# Editing a nanobody against an anti-sigma factor antagonist

The target is the anti-sigma factor antagonist from Peptostreptococcus.

Target sequence: MSFGINSAYENDQQVWNVGLSGELDLSCSEELRMELNNNIESNLSDINIDMSKLKYIDSTGVGVIVGIMKNLRSKGKDIKILNARDNVKKIFNITGLDQIIKMEG

Starting nanobody, numbered sequentially along the chain: EVQLVESGGGLVQPGRSLTLSCAASGFPVVLDGMGWYRQAPGKQRELVAAIALLDTKYADSVKGRFTISRDNAKNSIYLQMNSLRPEDTALYYCAKGDDVSTVEFPESDVDYWGQGTQVTVSS

The predicted pose of the binder on its target:
């Protein structure tokens, strides 16, 4: 299992673009949490998370996303999930989180 | 403002069933770790059951008899208590934490408590 994350801040739109790849589970959830929290600390802005290359996510990965969303919303910003594959999208659907977290694509 | 309101406690005979409800307001229950604690007279408060996003956890003493569940539409959690025993007698508290990703729900992680509902199992 390999997990990849990359972040880029878009000055023109004042947004973080974060790409996820591979499998997001317990073994890499802390890496994701730290990266996103570091992004927030360096530039408080909305975060777009592109999941087009993410093959798998479990409850620990979803929990990190929820925690980051709560942090952003407390500061007037938000998170958006882009291009989740059907299997990943289904996890958000069966938990009901797709009614709370903005999801596109 | 976060509020947790328990209901469903009462006096029941051993072997009977009871359903506790916890109605939450001020936050969606699907976003936080939640659970039920209980405190019997003269004992420390103990975790009975916890519910996270997709997982549940139970105290050994209640496994197979109690079931925790969540209803997002009613913004509530429940504790179904079957085969009740006198040692289940306690004040039962709904508890909320901040981490929906884990069923590990120690008392130090509890942000908010309900006022409690009394369950008494007695012949």
């Amino acid at each position: 299992m390999s997990f990849g994350i990359n972040s880029a801040y878009e000055n023109d739109q004042q947004v973080w673009n974060v790409g996820l790849s591979g499998e997001l589970d317990l073994s890499c959830s802390e890496e994701l949490r730290m990266e996103l929290n570091n992004n927030i600390e360096s530039n408080l802005s909305d975060i777009n998370i592109d999941m087009s290359k993410l093959k798998y996510i479990d409850s620990t990965g979803v929990g990190v996303i929820v925690g980051i969303m709560k942090n952003l919303r407390s500061k007037g910003k938000d998170i958006k999930i882009l291009n989740a594959r059907d299997n990943v999208k289904k996890i958000f659907n069966i938990t009901g989180l797709d009614q709370i977290i903005k999801m596109e694509g | 403002e976060v509020q947790l309101v328990e209901s469903g406690g009462g006096l029941v005979q051993p072997g009977r069933s009871l359903t506790l409800s916890c109605a939450a307001s001020g936050f969606p229950v699907v976003l936080d770790g939640m659970g039920w604690y209980r405190q019997a007279p003269g004992k420390q408060r103990e975790l009975v059951a916890a519910i996270a996003l997709l997982d549940t956890k139970y105290a050994d003493s209640v496994k197979g008899r109690f079931t925790i569940s969540r209803d997002n539409a009613k913004n509530s959690i429940y504790l179904q208590m079957n085969s009740l025993r006198p040692e289940d007698t306690a004040l039962y508290y709904c508890a909320k934490g901040d981490d929906v990703s884990t069923v590990e729900f120690p008392e130090s992680d509890v942000d908010y408590w309900g006022q409690g509902t009394q369950v008494t199992v007695s012949s």

Every structure and change in binding described here is predicted, not measured.

## Mutant 1: D to Q at position 32, L to Q at position 54

Problem: Suppose we put Q at both position 32 (CDR1) and position 54 (CDR2). What happens to binding?

Solution: Predicted binding decreases, so the starting design remains the running best. There, D32 forms a salt bridge with target K70, and L54 rests against target S59 and T95. The mutant cannot be placed reliably on the target, and neither edit can be blamed alone.

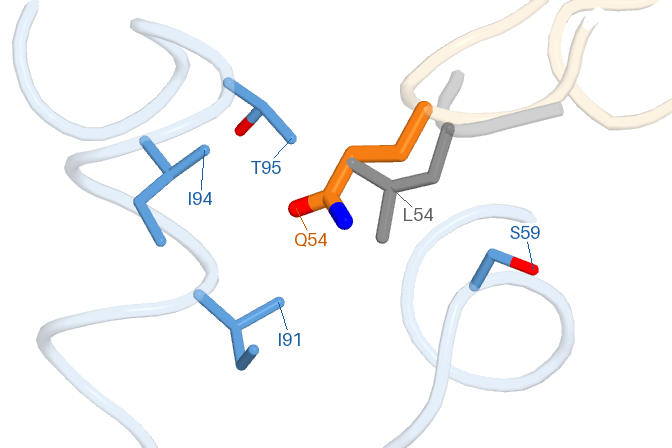
L to Q at position 54, with the old side chain gray, the new one orange, and target S59, I91, I94 and T95 blue. Each close-up shows one of several predicted models, with close polar atoms joined by dashes; some don't hold up in repeat predictions, and the text doesn't count them.

## Mutant 2: P to K at position 28

Problem: Does this CDR1 edit compromise recognition of the target?

Solution: No, predicted recognition improves greatly, and K28 is carried forward. Like proline, lysine lies against target I100. Elsewhere, L54 gains target I94, binder V100 gains target G63, and S101 forms a hydrogen bond to target R33, while L53 loses target L97. Lysine may let the loops settle differently.

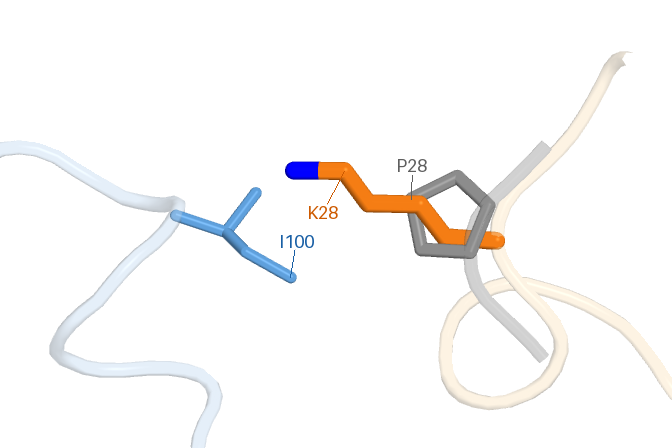
P to K at position 28, with target I100.

## Mutant 3: D to Y at position 32

Problem: Say we engineer Y32 into the binder. Gain, loss, or no real change in binding?

Solution: A predicted loss. Tyrosine leans on target K70 but lacks the charge for aspartate's salt bridge. Binder D98 also loses its bridge to K70, and S101 leaves target V64. Depriving the lysine of both acidic partners probably contributes.

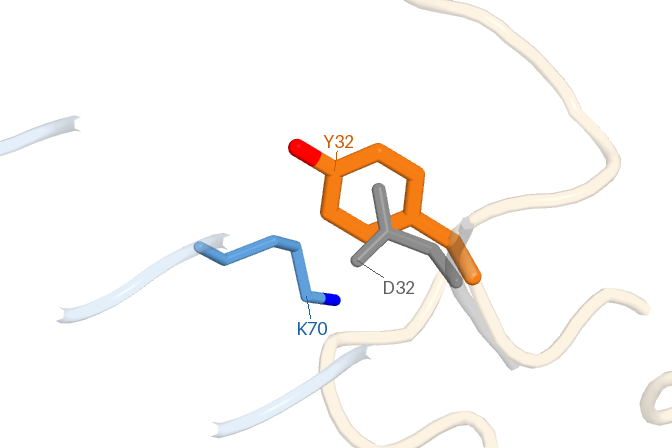
D to Y at position 32, with target K70.

## Mutant 4: K to L at position 28

Problem: Does leucine here reduce the binder's affinity?

Solution: Yes, predicted affinity falls sharply. Leucine still meets target I100, and L53 regains target L97, but binder V100 and S101 lose target G63, and S101 loses its hydrogen bond to target R33. Simply removing proline therefore seems insufficient to explain lysine's benefit.

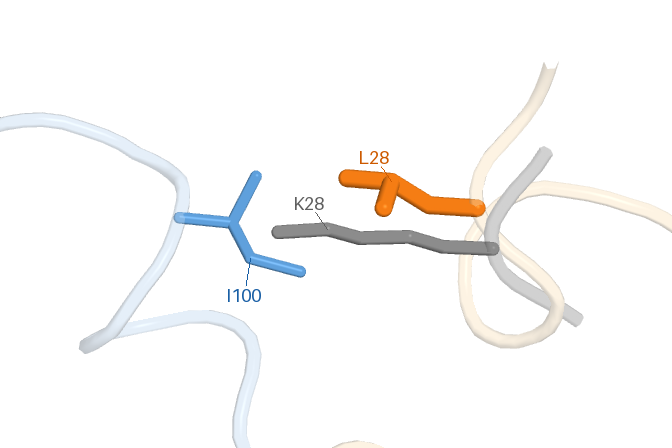
K to L at position 28, with target I100.

## Mutant 5: S to T at position 101

Problem: Following this CDR3 edit, how does the binder compare with the running best?

Solution: It is predicted to bind worse. Serine hydrogen-bonds to target R33 and fits against G63 and V64, whereas threonine keeps only G63. Both have a hydroxyl, so the added methyl may spoil the fit against the helix.

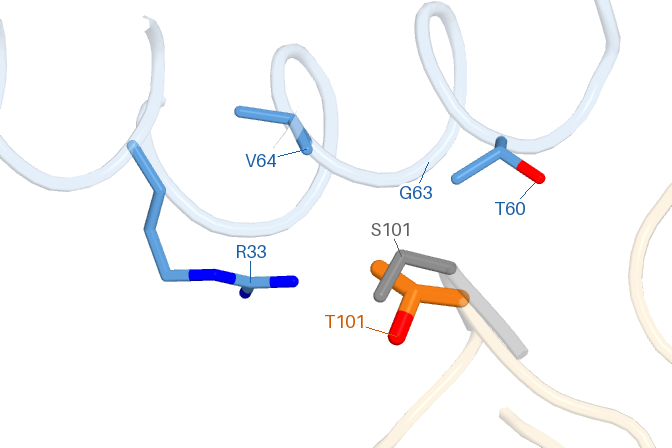
S to T at position 101, with target R33, T60, G63 and V64.

## Mutant 6: L to H at position 53

Problem: Suppose we introduce H53 in CDR2. What happens to binding?

Solution: Predicted binding decreases greatly. Leucine sits against target S59, V62 and T95, while the mutant has no dependable bound structure. A rigid, polar ring plausibly suits this partly hydrophobic patch poorly.

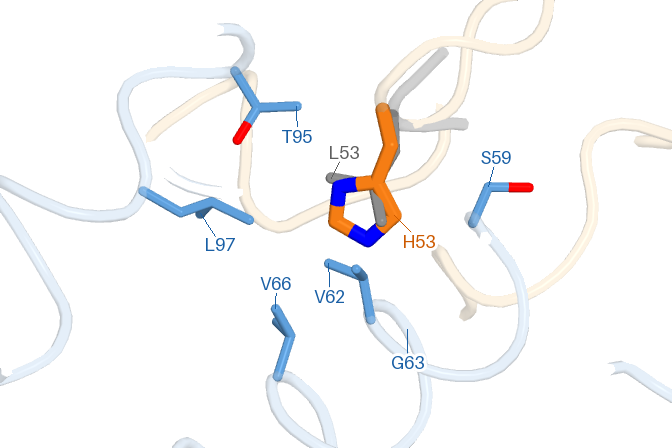
L to H at position 53, with target S59, V62, G63, V66, T95 and L97.

## Mutant 7: D to N at position 55, S to L at position 101

Problem: Does this pair of edits compromise recognition?

Solution: Yes, predicted recognition suffers. Position 55, in CDR2, only grazes target S59 either way. L101 keeps target G63 and V64 but has no hydroxyl to bond with R33, and binder L54 loses target I94. The missing hydrogen bond is a plausible cause, though this mutant cannot separate the edits.

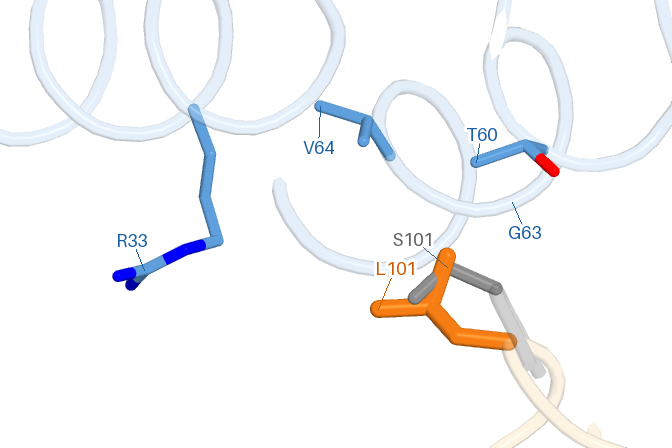
S to L at position 101, with target R33, T60, G63 and V64.

## Mutant 8: D to N at position 32

Problem: Say we build in N32. Gain, loss, or no real change?

Solution: A large predicted loss. The salt bridge to target K70 becomes a hydrogen bond. Binder V100 also loses target G63, and S101 loses target R33 and V64. Asparagine nearly matches aspartate in shape, so losing the charge appears to unsettle CDR3 too.

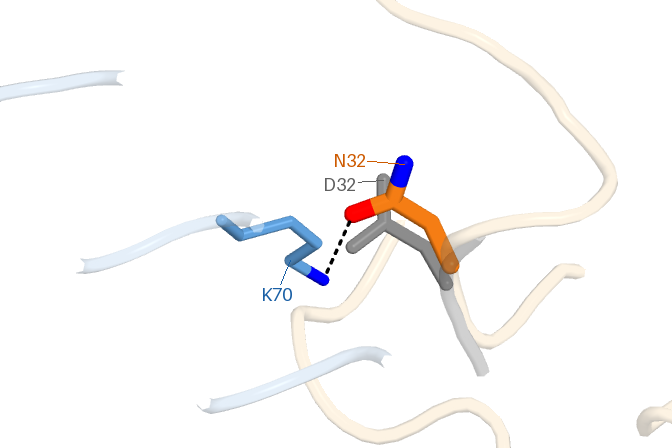
D to N at position 32, with target K70.

## Mutant 9: V to L at position 30

Problem: Does this CDR1 edit reduce affinity?

Solution: Yes, computed affinity drops steeply. Valine touches target L97, and leucine adds T95 and G96. L53 and L54 pick up target L97 and S59, respectively. However, L54 loses target I94, D98 its salt bridge to target K70, and V100 its contact with target G63. The extra bulk may shift the binder off more valuable contacts.

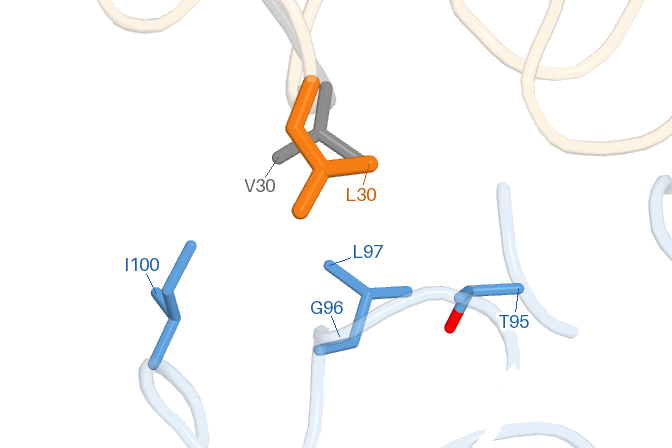
V to L at position 30, with target T95, G96, L97 and I100.

## Mutant 10: V to N at position 100

Problem: With N100 in CDR3, how does the binder compare with the running best?

Solution: It is predicted to bind far worse. Valine nestles against target G63 and V66, a nonpolar surface that asparagine only brushes and probably suits less. S101 loses target R33 and G63, L54 trades target I94 for S59, and L53 regains target L97.

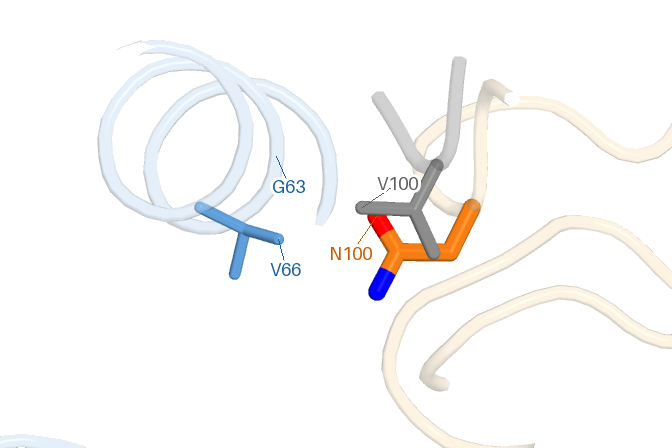
V to N at position 100, with target G63 and V66.

## Mutant 11: D to F at position 55, S to I at position 101

Problem: Suppose we introduce F55 and I101 together. What happens to binding?

Solution: Modelled binding decreases. F55 makes fuller contact with target S59, while L53 loses it. I101 keeps target G63 and V64 but not the hydrogen bond to R33. This echoes the earlier edits at 101, although either change could be responsible.

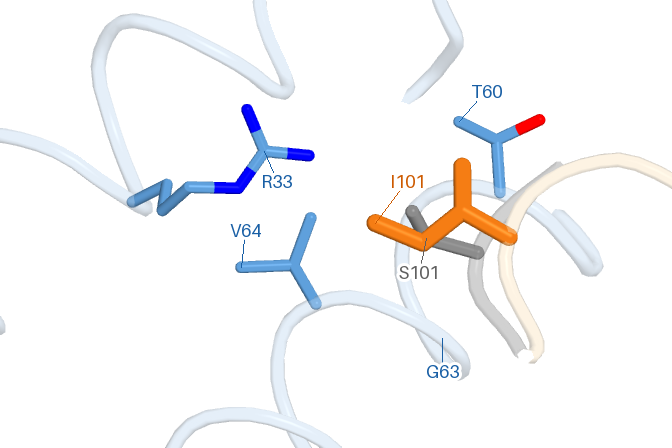
S to I at position 101, with target R33, T60, G63 and V64.

## Mutant 12: D to T at position 98, S to D at position 101

Problem: Do these CDR3 edits compromise recognition?

Solution: Yes, predicted recognition weakens. T98 keeps the backbone hydrogen bond to target K70 but loses the salt bridge. D101 holds only target G63, losing V64 and, despite its complementary charge, R33. Either edit may account for the decline.

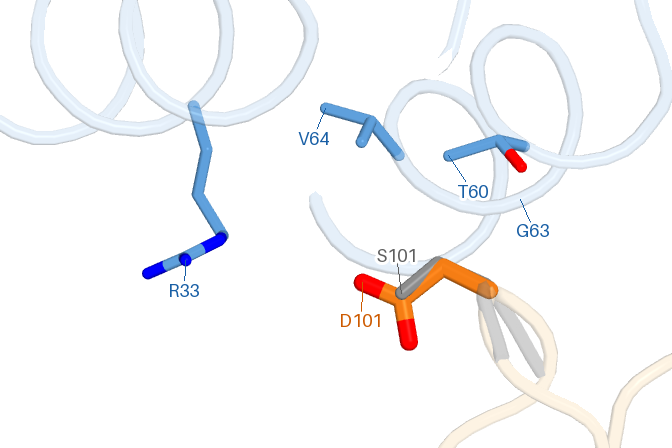
S to D at position 101, with target R33, T60, G63 and V64.

## Mutant 13: D to N at position 55

Problem: Say we engineer in N55 alone. Gain, loss, or no real change?

Solution: A predicted gain, and N55 joins K28 in the running best. Both aspartate and asparagine merely skim target S59, so contacts do not explain it. The result suggests that L101 causes the decline in mutant 7.

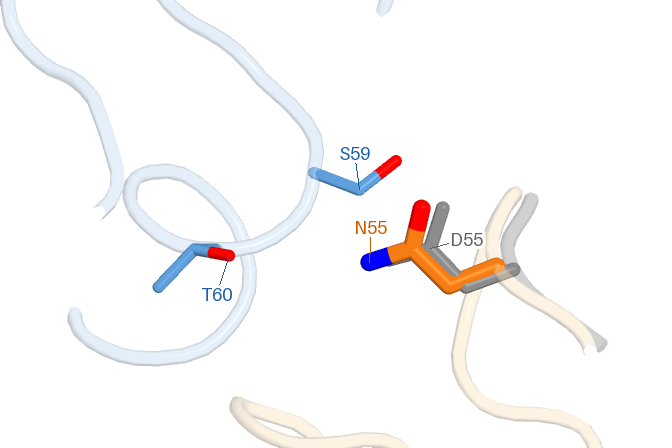
D to N at position 55, with target S59 and T60.

## Mutant 14: V to T at position 30

Problem: Does threonine here reduce affinity?

Solution: Yes, predicted affinity is much lower. Threonine keeps target L97 and adds I100, while binder L54 loses target I91. Size hardly changes, so the likely cost is a hydroxyl among hydrophobic neighbours.

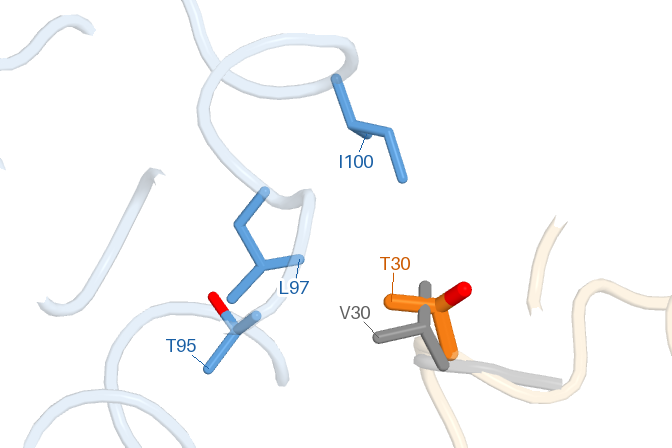
V to T at position 30, with target T95, L97 and I100.

## Mutant 15: D to Y at position 32, L to Q at position 53

Problem: Following both edits, how does the binder compare with the running best?

Solution: It is expected to bind far worse. Q53 keeps target S59 and V62 and hydrogen-bonds to the S59 backbone, but gives up T95 and L97. Y32 rests on target K70, which again loses both salt bridges. L54 also loses target I91, and S101 target G63. Both edits may contribute.

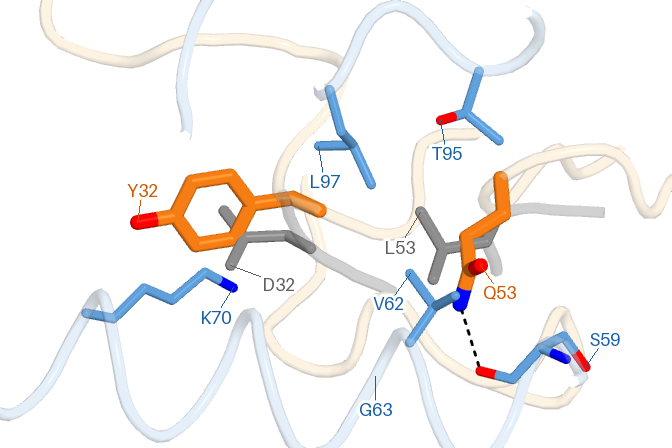
L to Q at position 53 and D to Y at position 32, with target S59, V62, G63, K70, T95 and L97.

## Mutant 16: F to L at position 105

Problem: Suppose we introduce L105 in CDR3. What happens to binding?

Solution: Predicted binding stays about the same, probably because neither side chain makes lasting contact with the target. The running best keeps F105.

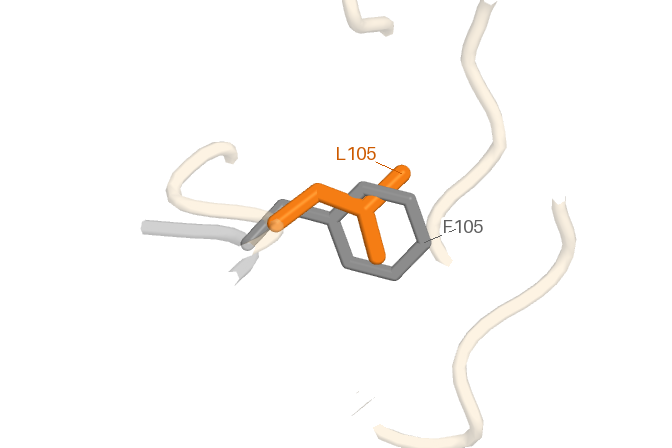
F to L at position 105, with no target residue near enough to draw.

## Mutant 17: D to Y at position 32, G to R at position 33

Problem: Do these neighbouring CDR1 edits compromise recognition?

Solution: No, predicted recognition improves, and both are kept. Y32 again exchanges a salt bridge for packing against target K70, but this time D98 retains its own bridge. Binder position 33 has no stable target contact as glycine or arginine. Since Y32 alone fares worse in mutant 3, arginine may help indirectly, perhaps by shaping the loops, though it is never tried alone.

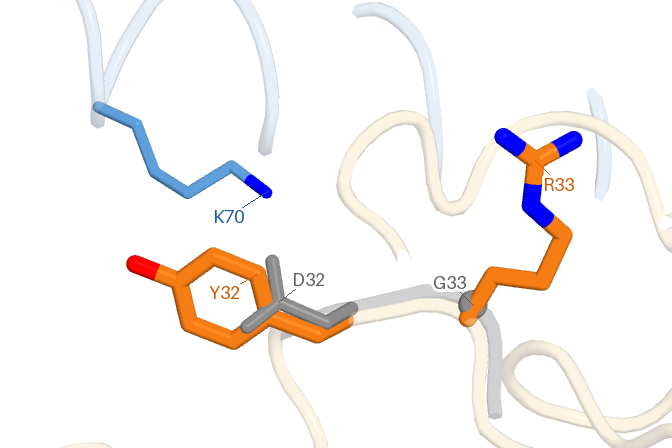
D to Y at position 32 and G to R at position 33, with target K70.

## What this target wants from a binder

The best design overall carries K28, Y32, R33 and N55: EVQLVESGGGLVQPGRSLTLSCAASGFKVVLYRMGWYRQAPGKQRELVAAIALLNTKYADSVKGRFTISRDNAKNSIYLQMNSLRPEDTALYYCAKGDDVSTVEFPESDVDYWGQGTQVTVSS

It is predicted to bind far better than the start, and its interface is modelled with confidence.

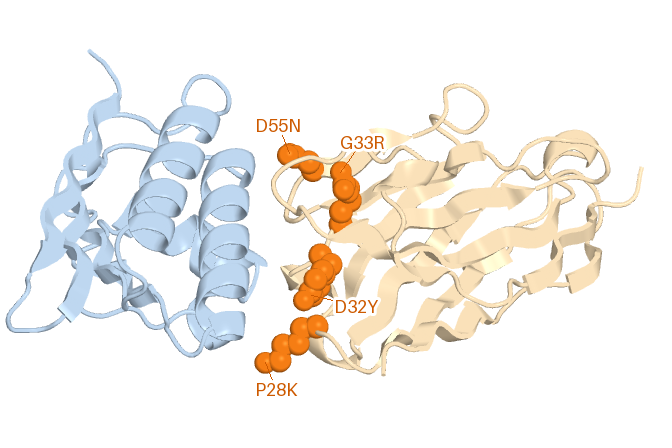
The whole final complex, with the target pale blue, the binder pale orange, and side chains that differ from the start as orange spheres.

The predictions favor a well-fitted hydrophobic core. In the binder, V30 meets target L97; L31 meets V66, M69 and I100; L53 meets V62 and T95; L54 meets I91, I94 and T95; and V100 meets G63 and V66.

Around this core, they favor partners for two positive target residues. Target K70 takes a salt bridge from D98 and backbone hydrogen bonds from L31 and D98, while target R33 pairs with acidic D99 and small, polar S101. They also favor lysine at 28, asparagine at 55, and tyrosine at 32 when arginine accompanies it at 33. Otherwise, aspartate is the best residue tried at 32.

The predictions argue against polar replacements at binder positions 30, 53 and 100, extra bulk at 30 or 101, leucine at 28, and edits that cost D98 its salt bridge, even when they add contacts elsewhere.